Reshaping a minibinder against an IrrE N-terminal-like protein

The target was an IrrE N-terminal-like domain-containing protein from Actinomycetes, possibly a single domain of it. Its binding site combined helices, strands and loops, with hydrophobic side chains among polar and acidic ones.

Target sequence: MSQTDCGARTQRPWSTLLPAHPNTDVWPTNSLPPTVLGCTDGTSIWLTVEQTVAEARCTLVHELIHLERGHSTCQPPDVEADVAREAAQRLIPIDELADALTQARSELEAAELLWVDVDTLRTRLAFLDDVEYSRLGLAHDLAC

Starting minibinder, 93 residues: SERGPTRRGREAATNEEYILRELRRVLRRLIEEAEDDPEAQRRYRRALALVEEIIENGSERALRELREALIELARAIGDKEWLFEFFLERLFN

The predicted pose of the binder on its target:
């Protein structure tokens, strides 16, 4: 996560997702197919209105990463999984994860505190490296 | 061959009360983040007061005023235009 400074406290501005993309148009819409949360054509991003704000944040970052990587068409599953991994890392800095795990009593509550969907939180946890795992030692004891 | 849909195909929460509670949380967070932008803070606080009135009293007047407040926010706060348009679409379309 190249944007994230580990020295930041537990809170970073919720709105920082788009400052790096001031010229990208984002169109909330009810016209996407029922199984599509968002898409991009390389210039614009469309987001279905049939999702929560937490889901929309996750979808937006996912589509932004496609746009940054030059993807304009469907990508294979391994590419999609890597996009999802990066999105989770951008959305959930390690210090914010630590704080959420300390405060939350459940996976759902942690996702709510972080303003992400549960799948994004699970993805973040699945891709912890050894340094991050050690950082969470105190927060990880939450499950105890 | 479809464009990269996410795997987040869950049903969106479309209940007005749920959406208003989401918006309330969002506005409270934005007020905290806007310490150095008093004009943005004032606009967020106005919208928040309207949301709280709708939740507490079901005020149709407050709902109409909220629509206008969100339109103003979308126009005035360019880096959050998507967010206020997202709520406008969910609440009013």
């Amino acid at each position: 996560m190249s944007q994230t400074d580990c020295g930041a406290r537990t809170q970073r501005p919720w709105s920082t997702l788009l400052p790096a993309h001031p010229n990208t148009d984002v169109w909330p819409t009810n016209s996407l197919p029922p199984t599509v949360l968002g898409c991009t054509d390389g210039t614009s991003i469309w987001l279905t209105v049939e999702q929560t704000v937490a889901e929309a944040r996750c979808t937006l970052v996912h589509e932004l990463i496609h746009l940054e990587r030059g993807h304009s068409t469907c990508q294979p599953p391994d590419v999609e999984a890597d996009v999802a991994r990066e999105a989770a890392q951008r959305l959930i800095p390690i210090d914010e994860l630590a704080d959420a795990l300390t405060q939350a009593r459940s996976e759902l509550e942690a996702a709510e505190l972080l303003w992400v969907d549960v799948d994004t939180l699970r993805t973040r946890l699945a891709f912890l490296d050894d340094v991050e795992y050690s950082r969470l030692g105190l927060a990880h004891d939450l499950a105890c | 061959s479809e464009r990269g849909p996410t795997r987040r195909g869950r049903e969106a929460a479309t209940n007005e009360e749920y959406i208003l509670r989401e918006l309330r949380r969002v506005l409270r967070r934005l007020i905290e983040e806007a310490e150095d932008d008093p004009e943005a803070q004032r606009r967020y606080r106005r919208a928040l007061a309207l949301v709280e009135e709708i939740i507490e009293n079901g005020s149709e007047r407050a709902l109409r005023e909220l629509r206008e407040a969100l339109i103003e926010l979308a126009r005035a706060i360019g880096d959050k235009e998507w967010l206020f348009e997202f709520f406008l679409e969910r609440l009013f379309n």

All structures and outcomes here were predicted by computer, and no binding was measured.

At the start, the binder's first helix placed Tyr18 and Glu22 against target Thr52, Val26 and Arg29 against target Trp14 and Trp115, and Glu33 against target Pro13 and Trp14. Its fourth helix set Trp82 and Phe86 on largely hydrophobic surfaces. Each mutant was compared with the baseline, the best design up to that point, and its replacements were kept only if it ranked better.

The first mutant combined Ala12 to Gly with Phe86 to Glu and ranked far worse. The binder's Phe86 ring had rested among target Pro28, Val49, Val53 and Ala56, whereas loop residue Ala12 only grazed target Thr52. No reliable pose remained. A charge in that hydrophobic patch was a plausible cause, though the glycine may have contributed.

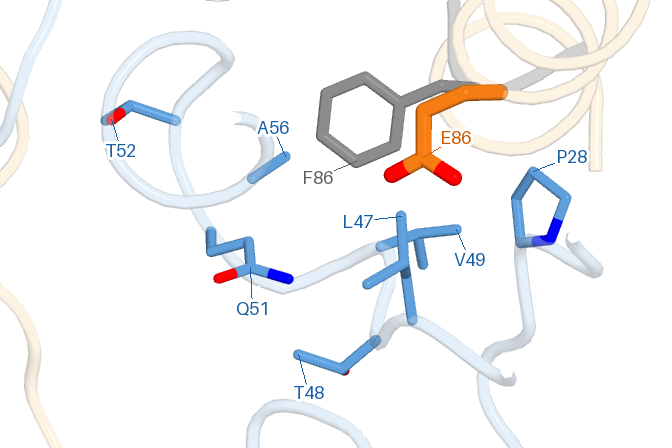
Phe86 to Glu overlaid on the earlier pose, with the old side chain gray, the new one orange and target residues, including Pro28, Val49 and Ala56, blue. The close-ups each come from a single predicted structure, whose polar contacts are dashed; the text follows the consensus of the predictions, so the two can differ.

With Tyr18 to Asn, the modelled interface deteriorated sharply. The tyrosine had lain against target Thr52, but the shorter asparagine found no lasting partner. The binder shifted, and its Arg29 and Glu33 left target Trp14, suggesting that the ring helped seat the first helix.

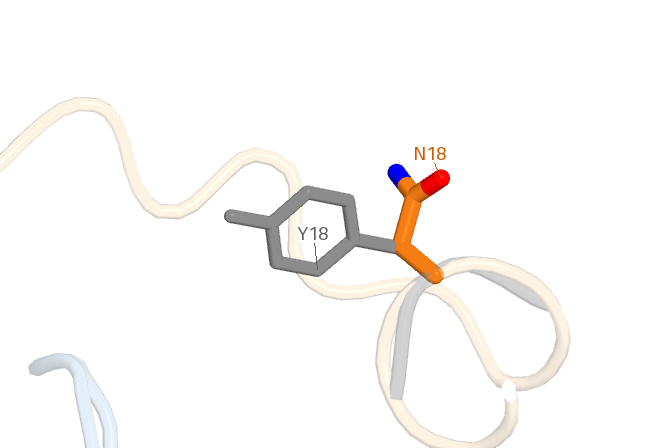
Tyr18 to Asn, with the old binder overlaid on the new pose.

Arg3 to Glu with Thr6 to Gly ranked far worse. Neither position, both in the binder's N-terminal loop, held the target steadily before or after. The pose moved and binder Glu33 lost target Pro13 and Trp14, for reasons the local contacts did not reveal.

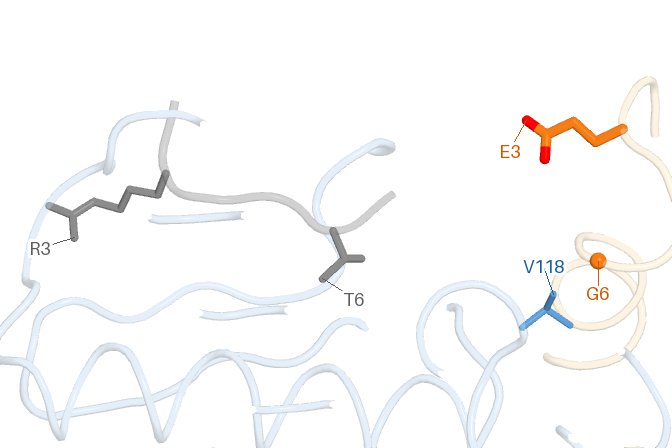
Arg3 to Glu and Thr6 to Gly with target Val118, the old binder overlaid on the new pose.

Pairing Arg3 to Gly with Arg25 to Leu made the modelled interface much worse. In the first helix, Arg25 had brushed target Glu112 and Trp115, and leucine kept neither contact. Gly3 skimmed target Thr73 and Cys74, and binder Pro5 gained a backbone hydrogen bond with target Thr40, but binder Arg29 and Glu33 slipped off target Trp14.

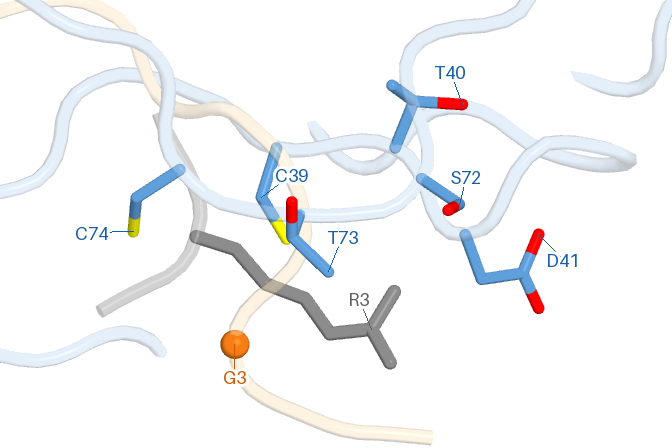
Arg3 to Gly near target Thr40, Thr73 and Cys74.

The mutant carrying Asp79 to Asn and Phe87 to Tyr ranked far worse. Asp79, in a loop, had lightly touched target Ser15 and Leu18, while Phe87 in the fourth helix leaned on target Val53. The binder could no longer be placed with confidence. Tyrosine's hydroxyl may have suited that nonpolar contact poorly, but it was not tested alone.

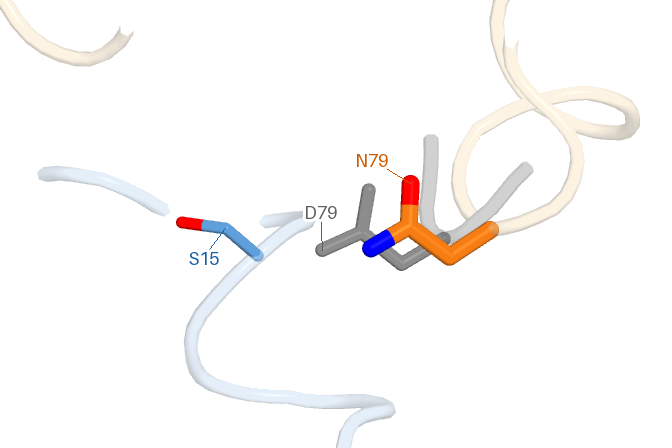
Asp79 to Asn beside target Ser15.

Arg3 to Lys and Arg10 to Lys together caused a large deterioration of the modelled interface. Lys3 grazed target Thr40, position 10 lost its faint contact with target Glu50, and binder Arg29 and Glu33 again left target Trp14. Preserving the loop's charge was evidently not enough to preserve the pose.

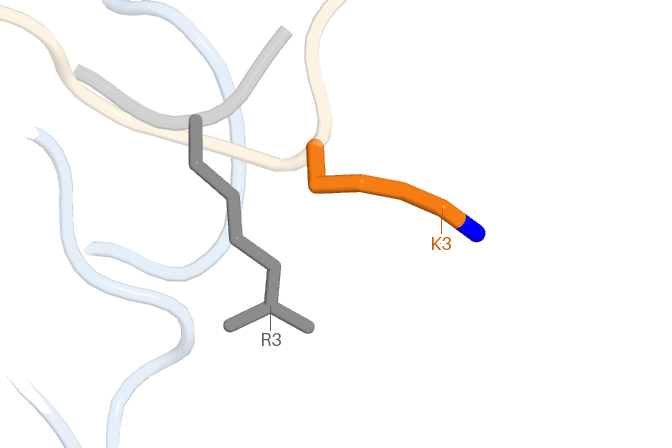
Arg3 to Lys, with the old binder superimposed on the new pose.

Ala12 to Val ranked far worse. The slight contact with target Thr52 disappeared, and in the shifted pose binder Arg29 traded target Trp14 for a hydrogen bond to the backbone of target Leu113. A branched side chain may have altered the loop's preferred shape.

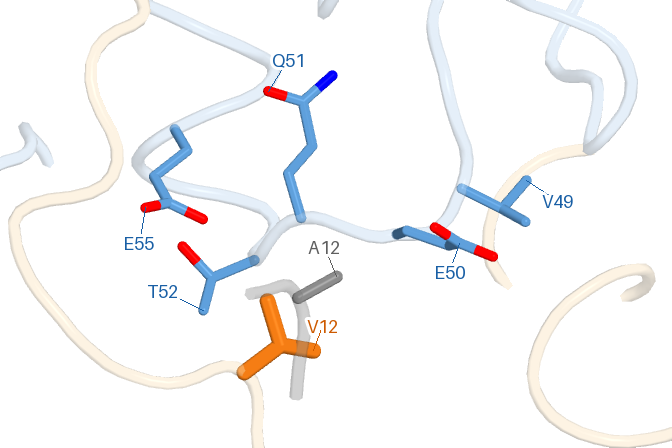
Ala12 to Val near target Glu50, Gln51 and Thr52.

The modelled interface deteriorated greatly with Ala12 to Ser plus Arg90 to Gln. In the fourth helix, Gln90 exchanged packing against target Val49 for hydrogen bonds to the backbone of Val49 and Gln51. Ser12 had no stable partner, and binder Arg29 and Glu33 lost target Trp14. New hydrogen bonds need not compensate for a displaced helix.

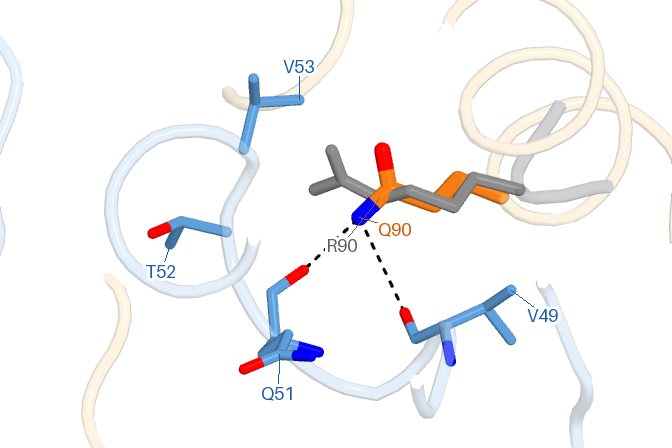
Arg90 to Gln with target Val49 and Gln51.

Asp79 to Leu with Phe86 to Ile ranked far worse. No dependable pose was found, so neither the light loop contact with target Ser15 nor the packing around target Val49 could be traced. Isoleucine is hydrophobic, which hinted that position 86 also needed a ring's size and flat shape, although Leu79 could have been responsible.

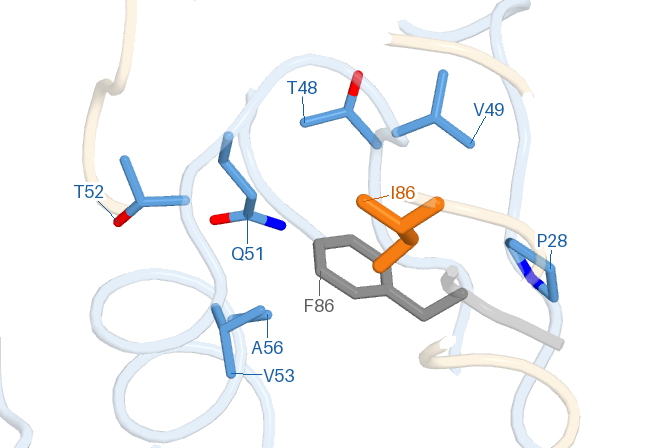
Phe86 to Ile among target Pro28, Val49, Val53 and Ala56.

Gly4 to Ala improved the modelled interface and became the baseline. The glycine had no lasting contact, while alanine just reached target Thr35. Binder Ala13 also settled against target Gln51, although Arg29 lost target Trp14. Alanine restricts a backbone more than glycine does, so it may have steadied the N-terminal loop.

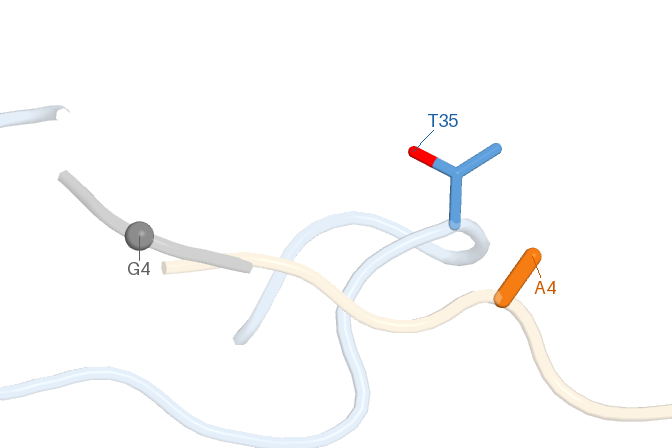
Gly4 to Ala beside target Thr35, the old binder overlaid on the new pose.

Against this baseline, Glu33 to Met with Glu89 to Lys ranked far worse. Glu33 had contacted target Pro13 and Trp14 and hydrogen-bonded to the Trp14 backbone, whereas methionine, lacking the carboxylate, met only target Gln11. In the fourth helix, Lys89 kept target Val49 but lost Pro28. Either loss could have mattered.

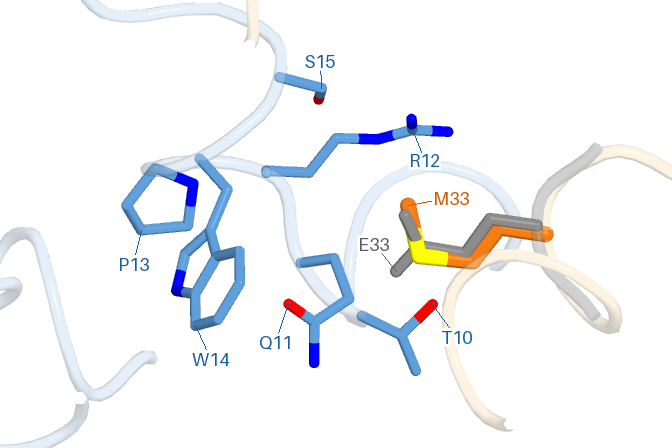
Glu33 to Met with target Gln11, Pro13 and Trp14.

Glu2 to Asn with Glu22 to Arg brought a steep deterioration of the modelled interface. Glu2 had only skimmed target Thr35 and Val36, but Glu22 had sat against target Thr52 and hydrogen-bonded to the Val53 backbone. An arginine side chain cannot accept such a bond, which may explain why no credible pose emerged.

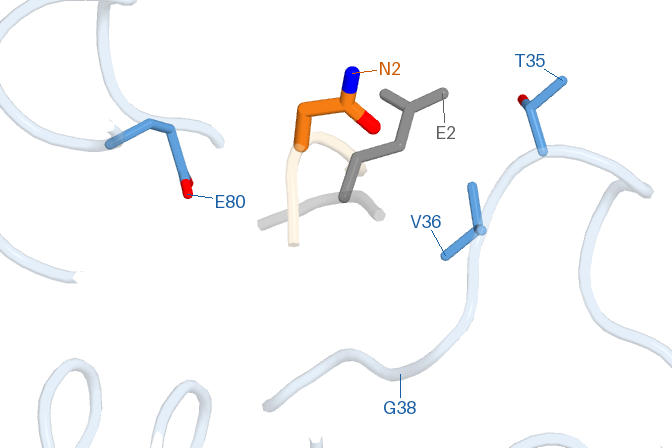
Glu2 to Asn near target Thr35, Val36 and Gly38.

Pro5 to Glu ranked worse. The loop proline had rested on target Leu37, which glutamate scarcely reached. Binder Ser1 and Arg3 gained backbone hydrogen bonds to the target, but Glu33 lost its bond to target Trp14. The losses apparently outweighed the gains.

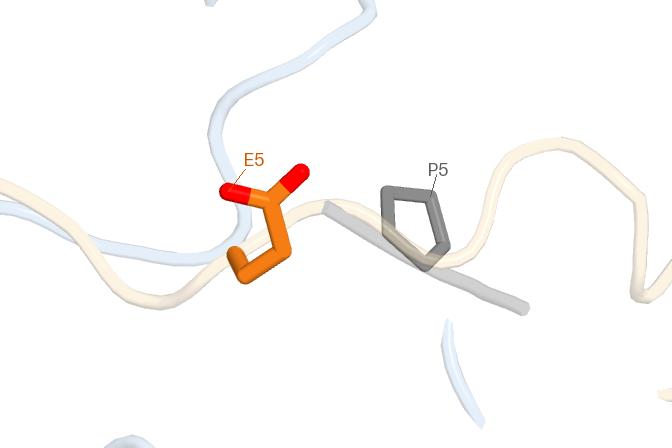
Pro5 to Glu, with the old binder overlaid on the new pose.

Glu2 to Arg with Thr14 to Arg ranked better, and both replacements joined Ala4 in the baseline. Where glutamate had hardly touched the target, Arg2 paired its backbone with the target strand at Leu37 and Gly38, lay along Cys58, Thr59 and His62, hydrogen-bonded to Thr59 and Thr120, and formed a salt bridge with Asp117. Loop position 14, previously free, made a salt bridge with target Glu50. As the pose shifted, binder Ser1 engaged target Cys39, His62 and Glu80. Both arginines thus found acidic partners, and their contributions could not be separated.

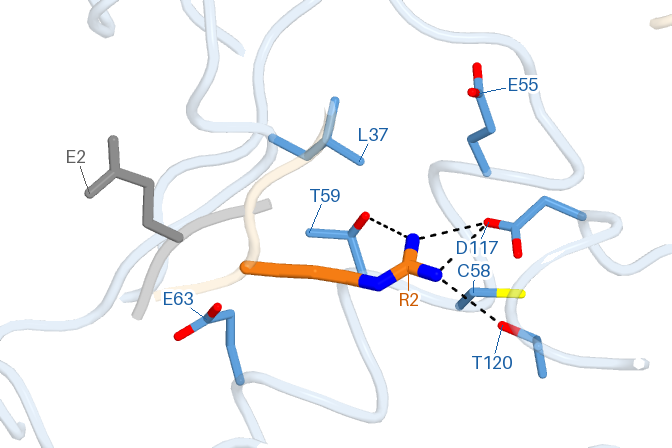
Glu2 to Arg among target Leu37, Thr59, Asp117 and Thr120.

After Arg25 to Glu, the modelled interface deteriorated severely. By now Arg25 formed a salt bridge and a hydrogen bond with target Glu112 and lay against Trp115. Glutamate, shorter and probably repelled by Glu112, kept none of this. The binder moved, and even its Ser1 lost its new partners.

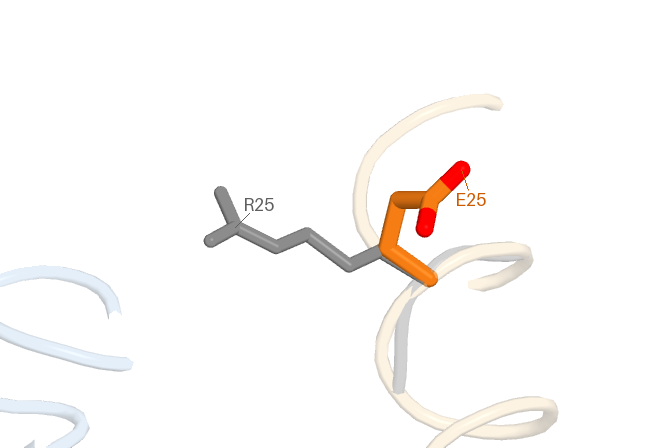
Arg25 to Glu, with the old binder superimposed on the new pose.

A mutant with Glu16 to Pro and Glu89 to Tyr ranked worse. Tyr89 added target Pro28 to its Val49 contact, while position 16 stayed clear of the target. In the altered pose, binder Arg25 lost target Trp115 and binder Trp82 lost Pro28. Proline may have disturbed the first helix, or tyrosine may have displaced Trp82.

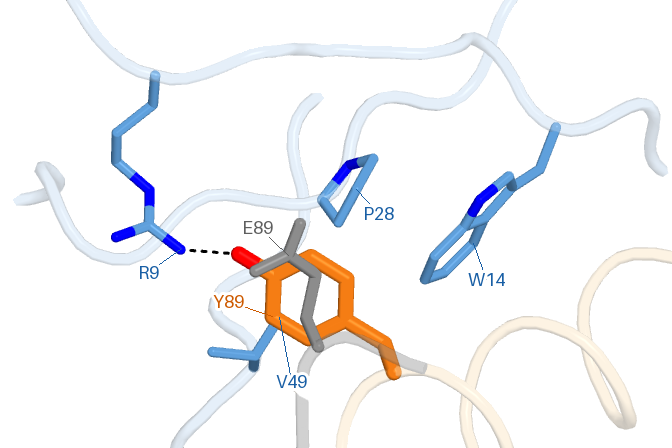
Glu89 to Tyr with target Pro28 and Val49.

Arg3 to Leu combined with Arg14 to Glu ranked far worse. Leu3 retained target Val36 but gave up the hydrogen bond and packing with Thr35. Glu14 turned the salt bridge with target Glu50 into a meeting of negative charges, presumably repulsive. Binder Arg25 and Val26 also lost contacts.

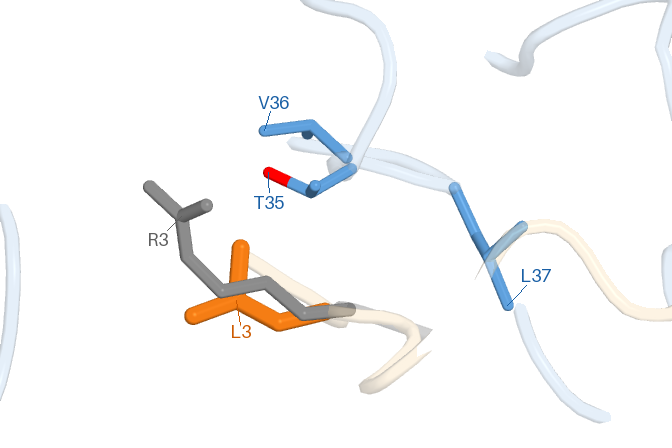
Arg3 to Leu beside target Thr35, Val36 and Leu37.

With Arg2 to His and Arg3 to Leu, the modelled interface became far worse. Histidine merely brushed target Val36, Gly38 and Glu63, losing the strand pairing and the Asp117 salt bridge, probably because it is shorter and mostly uncharged. Leu3 again kept only target Val36, so the blame may have been shared.

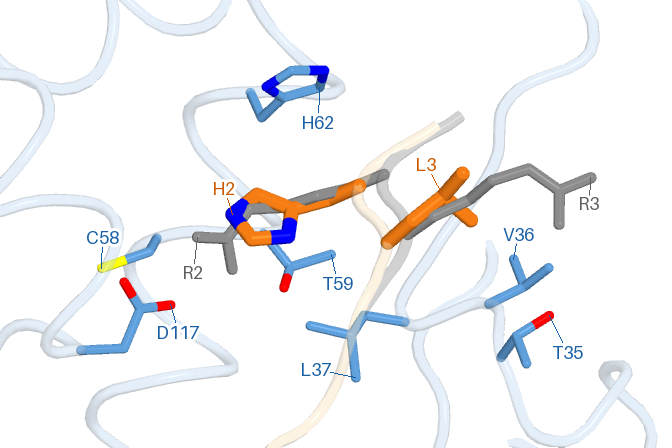
Arg2 to His and Arg3 to Leu with target Val36, Leu37, His62 and Asp117.

Arg8 to Glu with Glu81 to Arg improved the modelled interface, and both were kept. Loop position 8 had no stable contact in either form, while Arg81 in the fourth helix newly grazed target Asp25, Val26 and Trp27. Elsewhere, binder Arg7 gained a salt bridge with target Asp119, and binder Ser1 and Arg10 gained hydrogen bonds to target His66 and Glu50, respectively, although binder Trp82 lost some packing. A positive charge near Asp25 may have helped, but the direct contacts explained little.

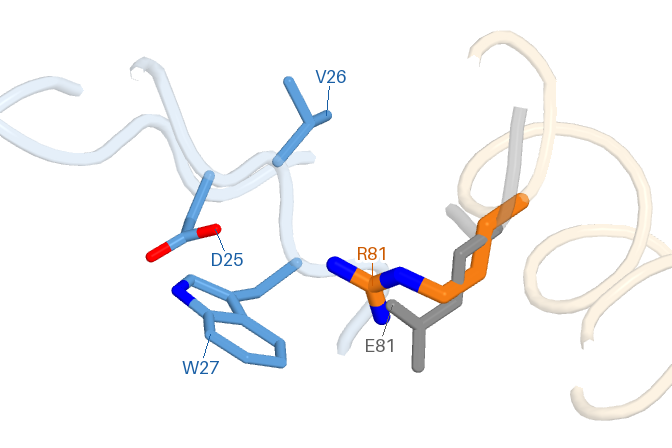
Glu81 to Arg near target Asp25, Val26 and Trp27.

That mutant was the best design overall and ranked far better than the start, with a confidently predicted interface. It carried Glu2 to Arg, Gly4 to Ala, Arg8 to Glu, Thr14 to Arg and Glu81 to Arg.

Final sequence: SRRAPTREGREAARNEEYILRELRRVLRRLIEEAEDDPEAQRRYRRALALVEEIIENGSERALRELREALIELARAIGDKRWLFEFFLERLFN

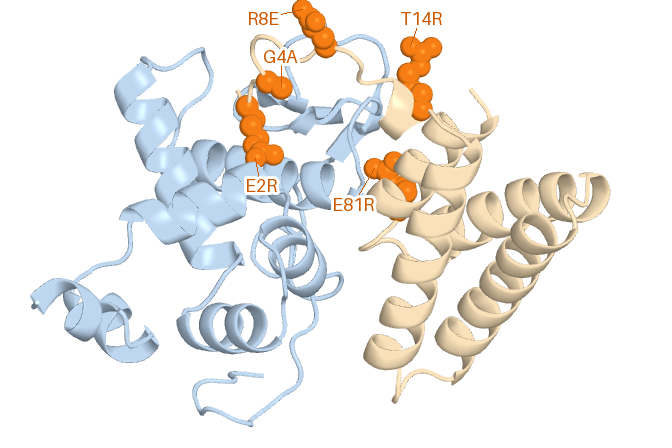
The final complex, with the target pale blue, the binder pale orange and side chains that differ from the start as orange spheres.

The predictions favored a binder that kept its helical contacts and added an N-terminal grip. That grip used a long, positive Arg2 reaching target Asp117, a hydrogen-bonding Arg3 at target Thr35, and a small Ala4 against target Leu37, followed by proline. Positive side chains at binder positions 14 and 81 accompanied gains, though neither was tested alone and the Arg14 salt bridge was not among the final contacts.

On the first helix, the predictions favored an aromatic Tyr18 at target Thr52, acidic Glu22 and Glu33 bonding to the target backbone, and a positive Arg25 at target Glu112, with nonpolar Val26 against target Trp14 and Trp115. On the fourth, aromatic Trp82, Phe86 and Phe87 covered hydrophobic surface. The clearest things to avoid were glutamate at binder positions 5 and 25, asparagine at 18 and valine at 12. Paired replacements also argued against an acid at 14, losing the ring at 86, and gaining local hydrogen bonds at the cost of the first helix's hold on target Trp14.